# Antibody mutations against a DUF1877 family protein

Target, a DUF1877 family protein from Streptosporangiales: MGVLVDYFLIDSDQAAERILASGPAGARLPYLDCKGWLDDPDDLAAELSGRDPSEFGRCLPVADDEESSGVDRVPDEVVAALAAVDDSRLREYADDELLADYERERVTGLRDLAREAVSLGQGMYRWTCV

Starting antibody Fv, numbered sequentially along each chain: VH: QVQLVESGPEMRKPGESLKISCKTSGYDFTKHNLAWVRQLPGKGLQWMGIIYPGFSDTRYHPSVQGHVTMSTDSSLTTAYLQWSSLKASDTGIYYCARIIRYIPGSYAFDSWGQGTLVTVSS VL: DIQLTQSPDSLAVSLGERATINCKSSQSIDGNLASSGSFAWYQHKSGQPPKLLFFWTDIRASGVSDRFSGSGSGTDFTLTIDNLQAEDVALYYCQHGSFSTTNFGQGTKLEIK

Here is the predicted structure of the unmutated complex.
């Protein structure tokens, strides 16, 4: 429950080190707050797109302080699959899975952030801090 | 140069249909999202919804969900706002606006149409 | 729901002087796209569409005079216009925007004294 999880966009892996210490909020970047949501989004992308989970990779570590925090990159194929999901499919999934309101907001937020990543030509990243 | 040119003023009675347009030029239509923003009499600016041309998708503010339809024609680089049944309370000025692309999720509007006055009265 | 309250509702400032417009939000605006998102300022002159002045609090939009500045954090935001000119007469709006909601302040009318 106490694990910070923030999704955000940056241009490349090289910028991730500056995010490590204080997260995207401390670096004054826009972010999506997904506190406590530790699962990689690969299975979510597969479920929402109806594609085989084996088509999607797991998040790739790009920075780590070896104690409390790390930055991962979300694979581009996961980002692309999330970006392609429309609101009708999101409502269907949320209803079928009986998602609580905050869970619906996070799933929709990930889809929206993925669309921004595609539109801007940026990578999607995840910051975690214990 | 970026331009958003809206269709001209409209007068209607309650219950009538209406479709207004926002013709864009000077940028790649699929690279920026668009919004409709209205100003009702005596009120400030109010966001109505977002169109995602690159993903052929739309999102409505709950207050207008089911009352309006937003659409695009990419070959004409044009966005539309449509009512099937107007109400007197729809009287106002309707702006189309381009969402800034510089920072993700800012939802700031960097280019605006000139506004379409819609008057709905008996 | 994040409410934005501007102050004052109107002000009159002499040519060449400084105008200050404040906007206070009901919740902190800190870049969290799931809630409050980011903050912007607009100028709306009579007979013209609104014009973006600042986004992300203090990033100047294209074509905006350096006489204008945006500042603030948390719940308190300020638009400052130095060396006021006649062309600055307008309504000014603050705005927040996130993935889930967007809202504008009620507006502040700026006039020449």
């Amino acid at each position: 429950m106490g694990v910070l999880v923030d999704y955000f966009l940056i241009d490349s892996d090289q910028a991730a080190e500056r995010i490590l210490a204080s997260g995207p909020a401390g670096a004054r970047l826009p972010y999506l707050d997904c506190k406590g949501w530790l699962d990689d989004p690969d299975d979510l992308a597969a479920e929402l797109s109806g594609r085989d989970p084996s088509e999607f990779g797991r998040c790739l570590p790009v920075a780590d302080d070896e104690e409390s925090s790390g930055v991962d990159r979300v694979p581009d194929e996961v980002v692309a699959a999330l970006a392609a999901v429309d609101d009708s499919r999101l409502r269907e999934y949320a209803d079928d899975e009986l998602l609580a309101d905050y869970e619906r907001e996070r799933v929709t937020g990930l889809r929206d952030l993925a669309r921004e990543a595609v539109s801007l030509g940026q990578g999607m990243y995840r910051w975690t801090c214990v | 140069q970026v331009q958003l040119v809206e269709s001209g003023p409209e007068m209607r009675k309650p219950g009538e249909s209406l479709k207004i347009s926002c013709k864009t030029s000077g940028y790649d239509f699929t690279k920026h999202n668009l919004a409709w923003v209205r100003q009702l009499p005596g009120k400030g600016l109010q966001w109505m919804g977002i169109i995602y041309p690159g993903f052929s998708d739309t999102r409505y503010h709950p207050s207008v969900q089911g009352h309006v339809t937003m659409s695009t024609d990419s070959s004409l680089t044009t966005a539309y706002l449509q009512w099937s049944s107007l109400k007197a309370s729809d009287t106002g000025i309707y702006y189309c606006a381009r969402i800034i692309r510089y920072i993700p999720g800012s939802y700031a509007f960097d280019s605006w149409g000139q506004g379409t006055l819609v008057t709905v009265s008996s | 729901d994040i409410q934005l309250t501007q102050s004052p509702d109107s002000l009159a400032v002499s040519l060449g002087e400084r105008a200050t417009i404040n906007c206070k939000s009901s919740q902190s605006i800190d870049g969290n796209l799931a809630s409050s998102g980011s903050f912007a300022w607009y100028q709306h002159k009579s007979g013209q569409p609104p014009k973006l002045l600042f986004f992300w609090t203090d990033i100047r939009a294209s074509g905006v005079s350096d006489r204008f500045s945006g500042s603030g954090s948390g719940t308190d935001f300020t638009l400052t216009i130095d060396n006021l000119q006649a062309e600055d007469v307008a309504l000014y709006y603050c705005q927040h925007g996130s993935f889930s909601t967007t809202n504008f302040g009620q507006g502040t009318k700026l006039e020449i004294k």

All structures and binding effects described here are predictions, not measurements.

1. The first design changes heavy Phe55 to Met, Thr58 to Gln, Arg101 to Ser and Pro104 to Arg. In CDR-H2, Phe55 rests against target Ala83, Arg115 and Val118, and Thr58 grazes target Asp87. In CDR-H3, Arg101 hydrogen-bonds to the target Ser119 backbone and touches Leu120, while Pro104 meets target Leu9 and Leu120. With these mutations in place, predicted engagement is far worse than for the starting antibody. No reliable pose emerges, and no single mutation can be blamed.

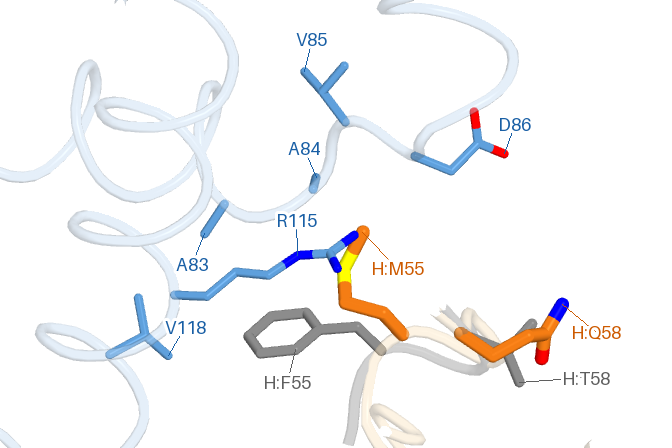
Heavy Phe55 to Met and Thr58 to Gln, overlaid on the earlier pose near target Ala83, Arg115 and Val118, with old side chains gray, new ones orange and the target blue. The close-ups each come from a single predicted structure, whose polar contacts are dashed; the text follows the consensus of the predictions, so the two can differ.

2. Heavy Phe55 goes to Trp, Arg101 to Glu and Pro104 to Phe, at sites just described. Light Gly31, in CDR-L1 and backbone-bonded to target Tyr31, goes to Arg. The computed outcome is a greatly destabilized complex, with no dependable pose. Crowding from the larger side chains is one possible cause.

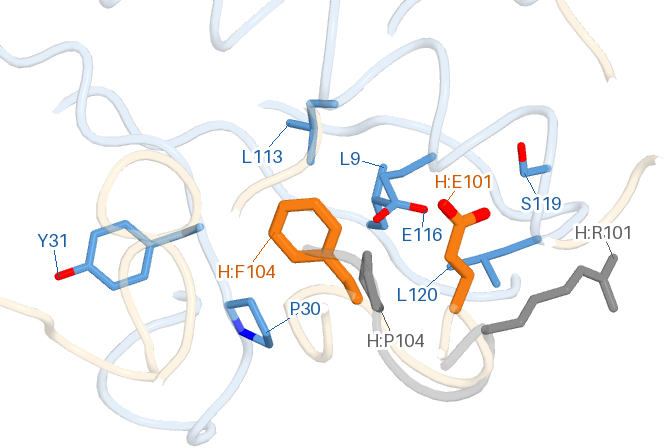
Heavy Pro104 to Phe and Arg101 to Glu, with target Leu9, Glu116, Ser119 and Leu120.

3. This design changes heavy Tyr52 to Trp, heavy Arg101 to Leu, light Asn32 to Phe and light Ala34 to Val. Tyr52 only brushes target Arg115, and Ala34 target Leu32; Asn32 touches target Tyr31 and hydrogen-bonds to the Asp33 backbone. The binder ends up with far better predicted binding and becomes the running best, carrying all four mutations forward.

Trp52 lies against target Arg115, and Leu101 against target Ser119 and Leu120. Phe32 covers target Arg28, Leu29 and Tyr31, while Val34 covers target Pro30 to Leu32. Both form backbone hydrogen bonds with target Tyr31, as light Asp30 and Gly31 lose their bonds to it. Fuller nonpolar coverage of this loop plausibly helps, though no mutation is isolated.

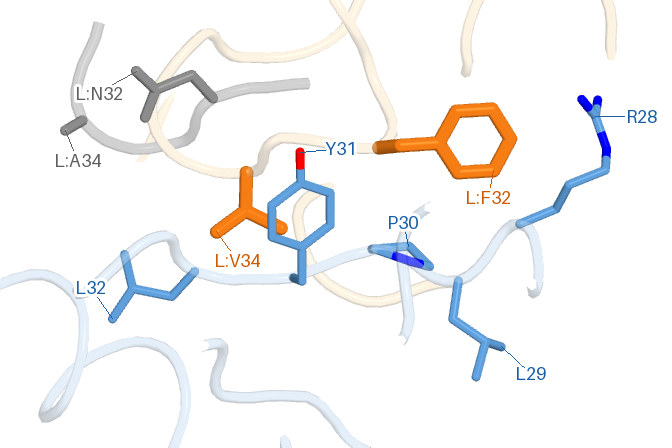
Light Asn32 to Phe and Ala34 to Val along target Arg28 to Leu32, with the old binder overlaid on the new pose.

4. Heavy Lys31 goes to Arg, heavy Pro104 to Val, heavy Gly105 to Arg and light Gly31 to Val. Lys31 skims target Ser119, and Gly31 target Pro30. Pro104 nestles among target Leu9, Pro30 and Leu120, and the Gly105 backbone hydrogen-bonds to target Glu116. The bottom line is much poorer predicted binding, without a credible pose. Replacing proline and glycines may disturb the shapes of the binding loops.

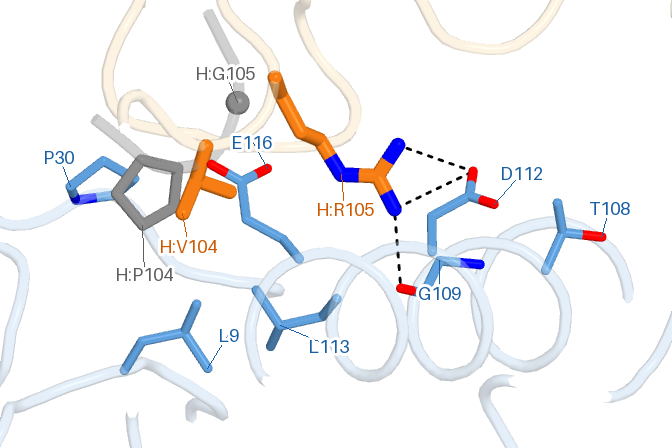
Heavy Pro104 to Val and Gly105 to Arg, with target Leu9, Pro30, Leu113 and Glu116.

5. Light Gly31, at the fringe of target Pro30, goes to Tyr alone. With the running best as the baseline, this lowers predicted affinity. The tyrosine finds no lasting contact. The contacts say little about why, but CDR-L1 may rely on glycine's backbone freedom.

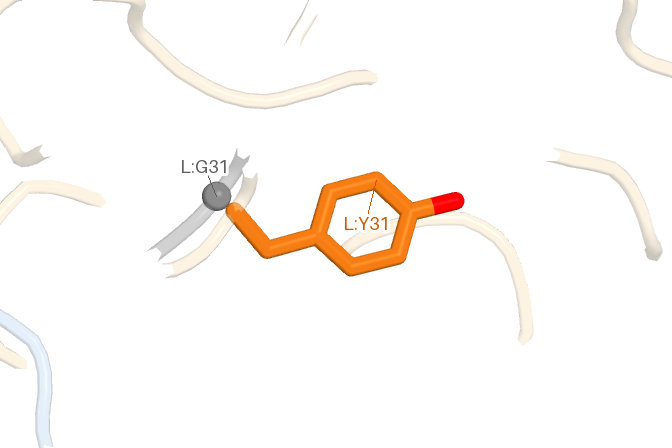
Light Gly31 to Tyr, with no target residue close enough to draw.

6. Heavy Pro104 goes to Phe, now by itself, at its site among target Leu9, Pro30 and Leu120. For this variant, the modelled interface binds far worse. Phe104 makes no stable contact, and light Val34 loses target Leu32, although light Asp58 gains a salt bridge to target Arg28. Since the designs with Arg or Val here also fare badly, proline's compact, rigid ring probably matters beyond its hydrophobicity.

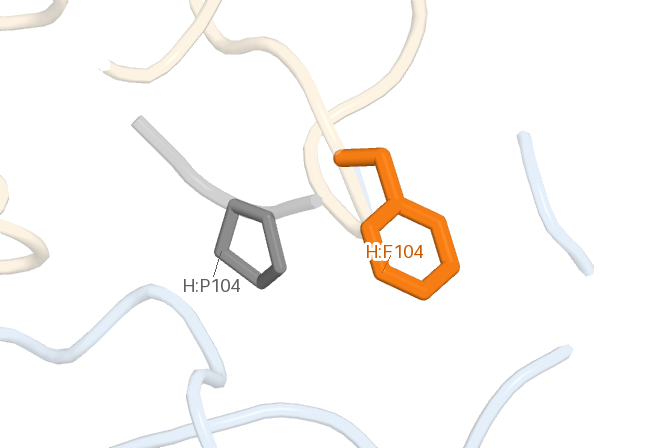
Heavy Pro104 to Phe, with the old binder overlaid on the new pose and no target residue within drawing range.

7. Heavy Arg59 goes to Asn. This CDR-H2 arginine forms salt bridges with target Asp87 and Asp112, despite the like charge of nearby target Arg111. With Asn in place, the target is predicted to be engaged far worse than by the running best, and the pose becomes uncertain. A short, neutral amide presumably cannot span the aspartates.

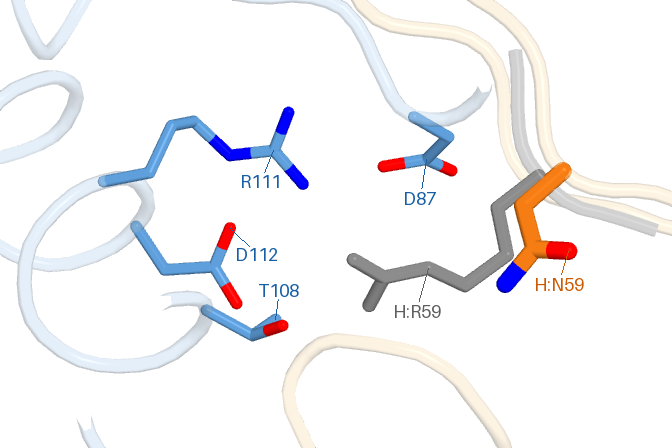
Heavy Arg59 to Asn, with target Asp87, Arg111 and Asp112.

8. Heavy Arg59 goes to Lys and heavy Gly105 to Tyr, altering the residues that bond to the target's aspartates and Glu116, respectively. The predicted outcome is a much less stable complex. Lys59 scarcely reaches target Asp87. Tyr105 touches target Pro30, Leu113 and Glu116, but the backbone hydrogen bond is gone. Added surface apparently cannot repay the lost polar bonds.

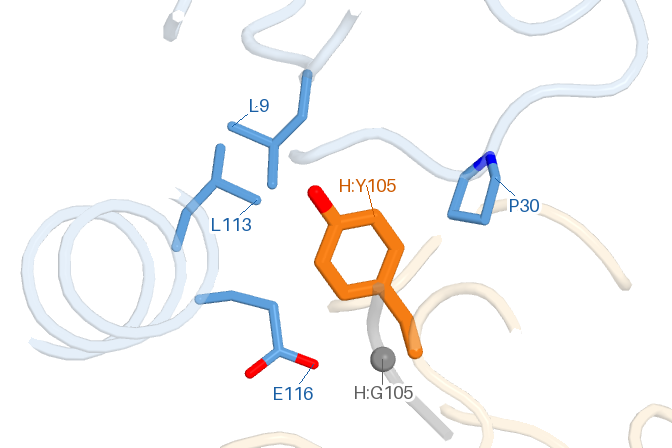
Heavy Gly105 to Tyr, with target Leu9, Pro30, Leu113 and Glu116.

9. Light Val34, which lies along target Pro30, Tyr31 and Leu32, goes to Glu. The binder ends up binding far worse in the prediction, with no trustworthy pose. A carboxylate is probably costly to bury against this largely nonpolar stretch.

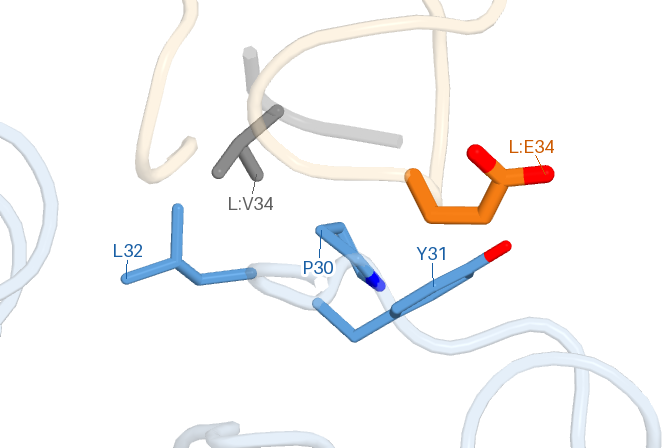
Light Val34 to Glu, overlaid on the earlier pose beside target Pro30, Tyr31 and Leu32.

10. Heavy Gly105, the backbone partner of target Glu116, goes to Pro, and the peripheral light Gly31 goes to Tyr. The bottom line is far poorer computed binding. Tyr31 again finds no steady partner. Pro105 touches target Glu116 but has no backbone NH to donate, and heavy Ile103 and Pro104 lose target Pro30 and Leu9, respectively. The drop exceeds that of the tyrosine alone, suggesting that proline adds its own penalty.

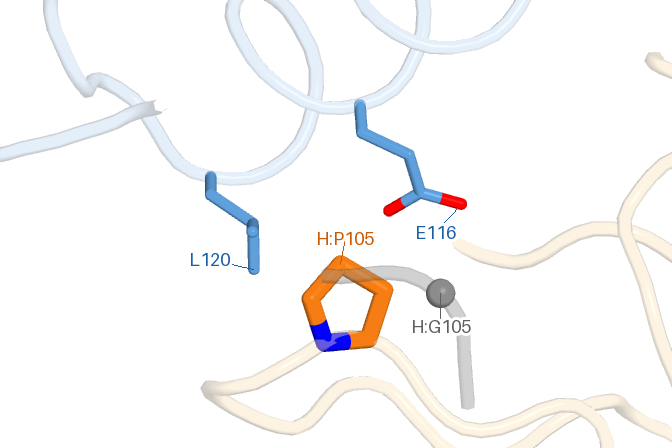
Heavy Gly105 to Pro, with target Glu116 and Leu120.

11. Heavy Phe55, against target Ala83, Arg115 and Val118, goes to Tyr, and heavy Ile103, against target Pro30, goes to Leu. Relative to the running best, the pair raises predicted affinity, and both are kept. Tyr55 retains Ala83 and Arg115, and Leu103 retains Pro30. Heavy Lys31, Asp57 and Pro104 settle against target Ser119, Asp87 and Glu116, respectively. A subtle reseating may explain the gain, which cannot be assigned to either mutation.

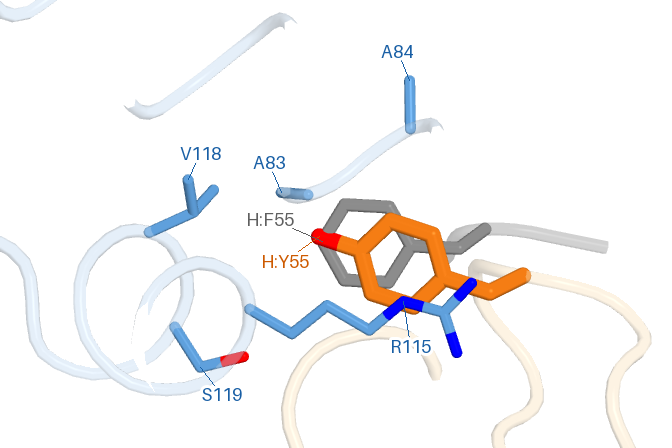
Heavy Phe55 to Tyr, with target Ala83, Arg115 and Val118.

12. Light Leu33, touching target Tyr31 and Asp33, goes to Asn. For this variant, the interface is predicted to bind better, and it becomes the running best. Asn33 keeps only the Tyr31 contact, so new interactions do not explain the gain. A polar side chain may be more comfortable than leucine near the target's aspartate.

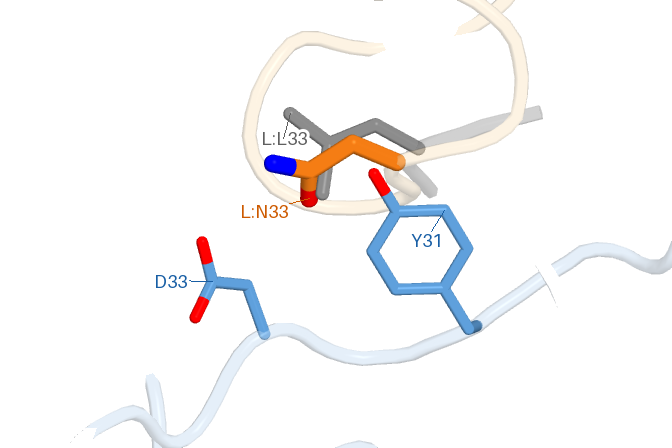
Light Leu33 to Asn, with target Tyr31 and Asp33.

13. Heavy Leu101, on target Ser119 and Leu120, goes to Ile, and light Phe32, spread over target Arg28 to Tyr31, goes to Leu. With both in place, modelled engagement is worse than for the running best. The same target residues are contacted, leaving the cause unclear. The aromatic face or leucine's branching may give the closer fit.

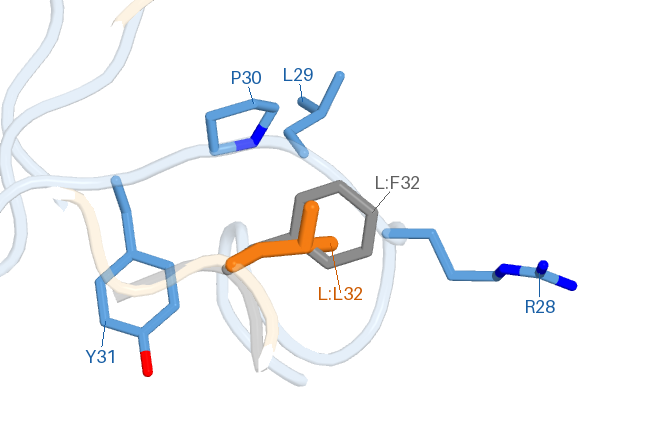
Light Phe32 to Leu, along target Arg28 to Tyr31.

14. Heavy Tyr102, in glancing contact with target Leu120, goes to Arg. The computed outcome is a complex of about the same stability, and the mutation is not kept. Arg102 is equally peripheral, which probably explains why so different a side chain is tolerated.

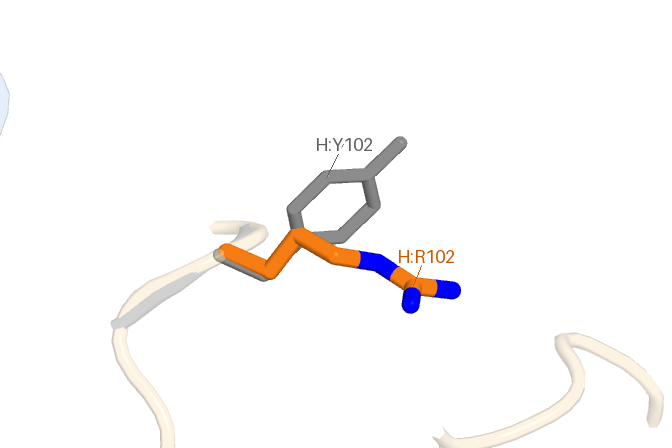
Heavy Tyr102 to Arg, with no target residue near enough to show.

15. Heavy Arg59 goes to Lys at the target's aspartates, and light Val34 goes to Tyr at target Pro30 to Leu32. The binder ends up with worse predicted binding. Lys59 again forms no salt bridge. Tyr34 keeps the backbone bond to target Tyr31 and gives up Pro30, reaching target Asp112 and Leu113 and hydrogen-bonding to Glu116. These gains may fail to offset the lost bridges; the tyrosine's own effect is unresolved.

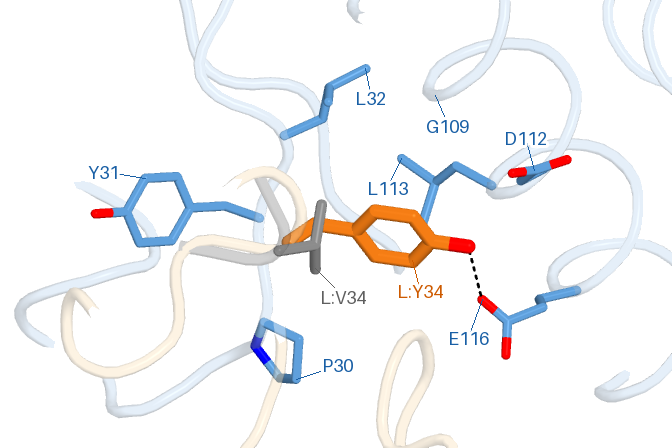
Light Val34 to Tyr, between target Pro30 to Leu32 and Asp112, Leu113 and Glu116.

16. Heavy Tyr55, resting on target Arg115, goes to Val, and the salt-bridging heavy Arg59 goes to Tyr. The bottom line is poorer predicted binding. Val55 still touches target Arg115. Tyr59 hydrogen-bonds to target Asp87 but leaves Asp112 behind, so the missing bridges are again a likely contributor.

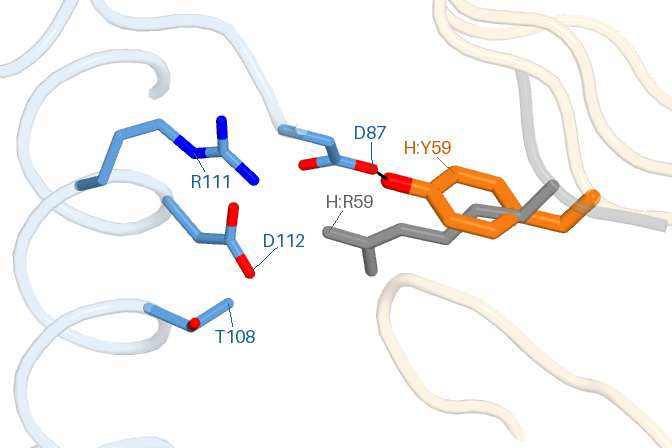
Heavy Arg59 to Tyr, with target Asp87, Arg111 and Asp112.

The best design overall is design 12, predicted to bind far better than the start. It carries heavy Trp52, Tyr55, Leu101 and Leu103, and light Phe32, Asn33 and Val34.

Its sequence: VH: QVQLVESGPEMRKPGESLKISCKTSGYDFTKHNLAWVRQLPGKGLQWMGIIWPGYSDTRYHPSVQGHVTMSTDSSLTTAYLQWSSLKASDTGIYYCARIILYLPGSYAFDSWGQGTLVTVSS VL: DIQLTQSPDSLAVSLGERATINCKSSQSIDGFNVSSGSFAWYQHKSGQPPKLLFFWTDIRASGVSDRFSGSGSGTDFTLTIDNLQAEDVALYYCQHGSFSTTNFGQGTKLEIK

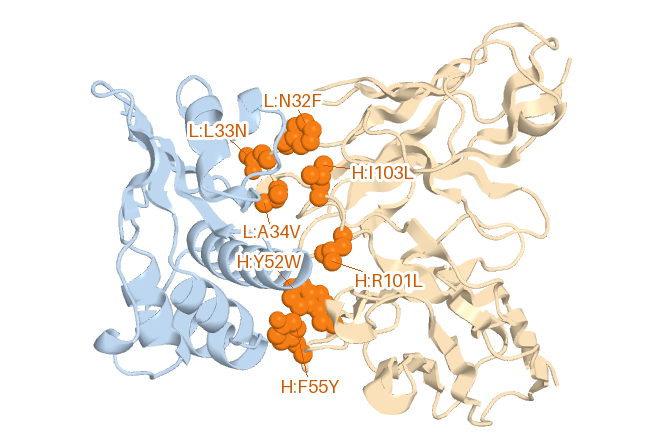
The whole final complex, with the target pale blue, the binder pale orange and side chains that differ from the start as orange spheres.

The predictions favor complementary charges on the target's helices. Heavy Arg59 bridges target Asp87 and Asp112, where even lysine loses the bridges, and heavy Asp57 pairs with target Arg111 and Arg115. Aromatic residues at heavy 52 and 55 flank target Arg115.

In CDR-H3, they favor a compact Pro104 among target Leu9, Pro30, Leu113 and Leu120, and Gly105 with its backbone free to bond to target Glu116. Leucines at heavy 101 and 103 cover target Leu120 and Pro30, while position 102 tolerates arginine.

Along the target loop from Arg28 to Asp33, they favor aromatic light Phe32 and small, nonpolar Val34, both backbone-bonded to target Tyr31, with polar Asn33 between them. Support for Phe32 and the heavy-chain aromatics and leucines comes only from combined mutations.

The predictions argue against replacing heavy Arg59, Pro104 or Gly105, adding bulk at light 31, or placing an acid at light 34, and extra contacts are unlikely to make up for lost salt bridges or backbone bonds.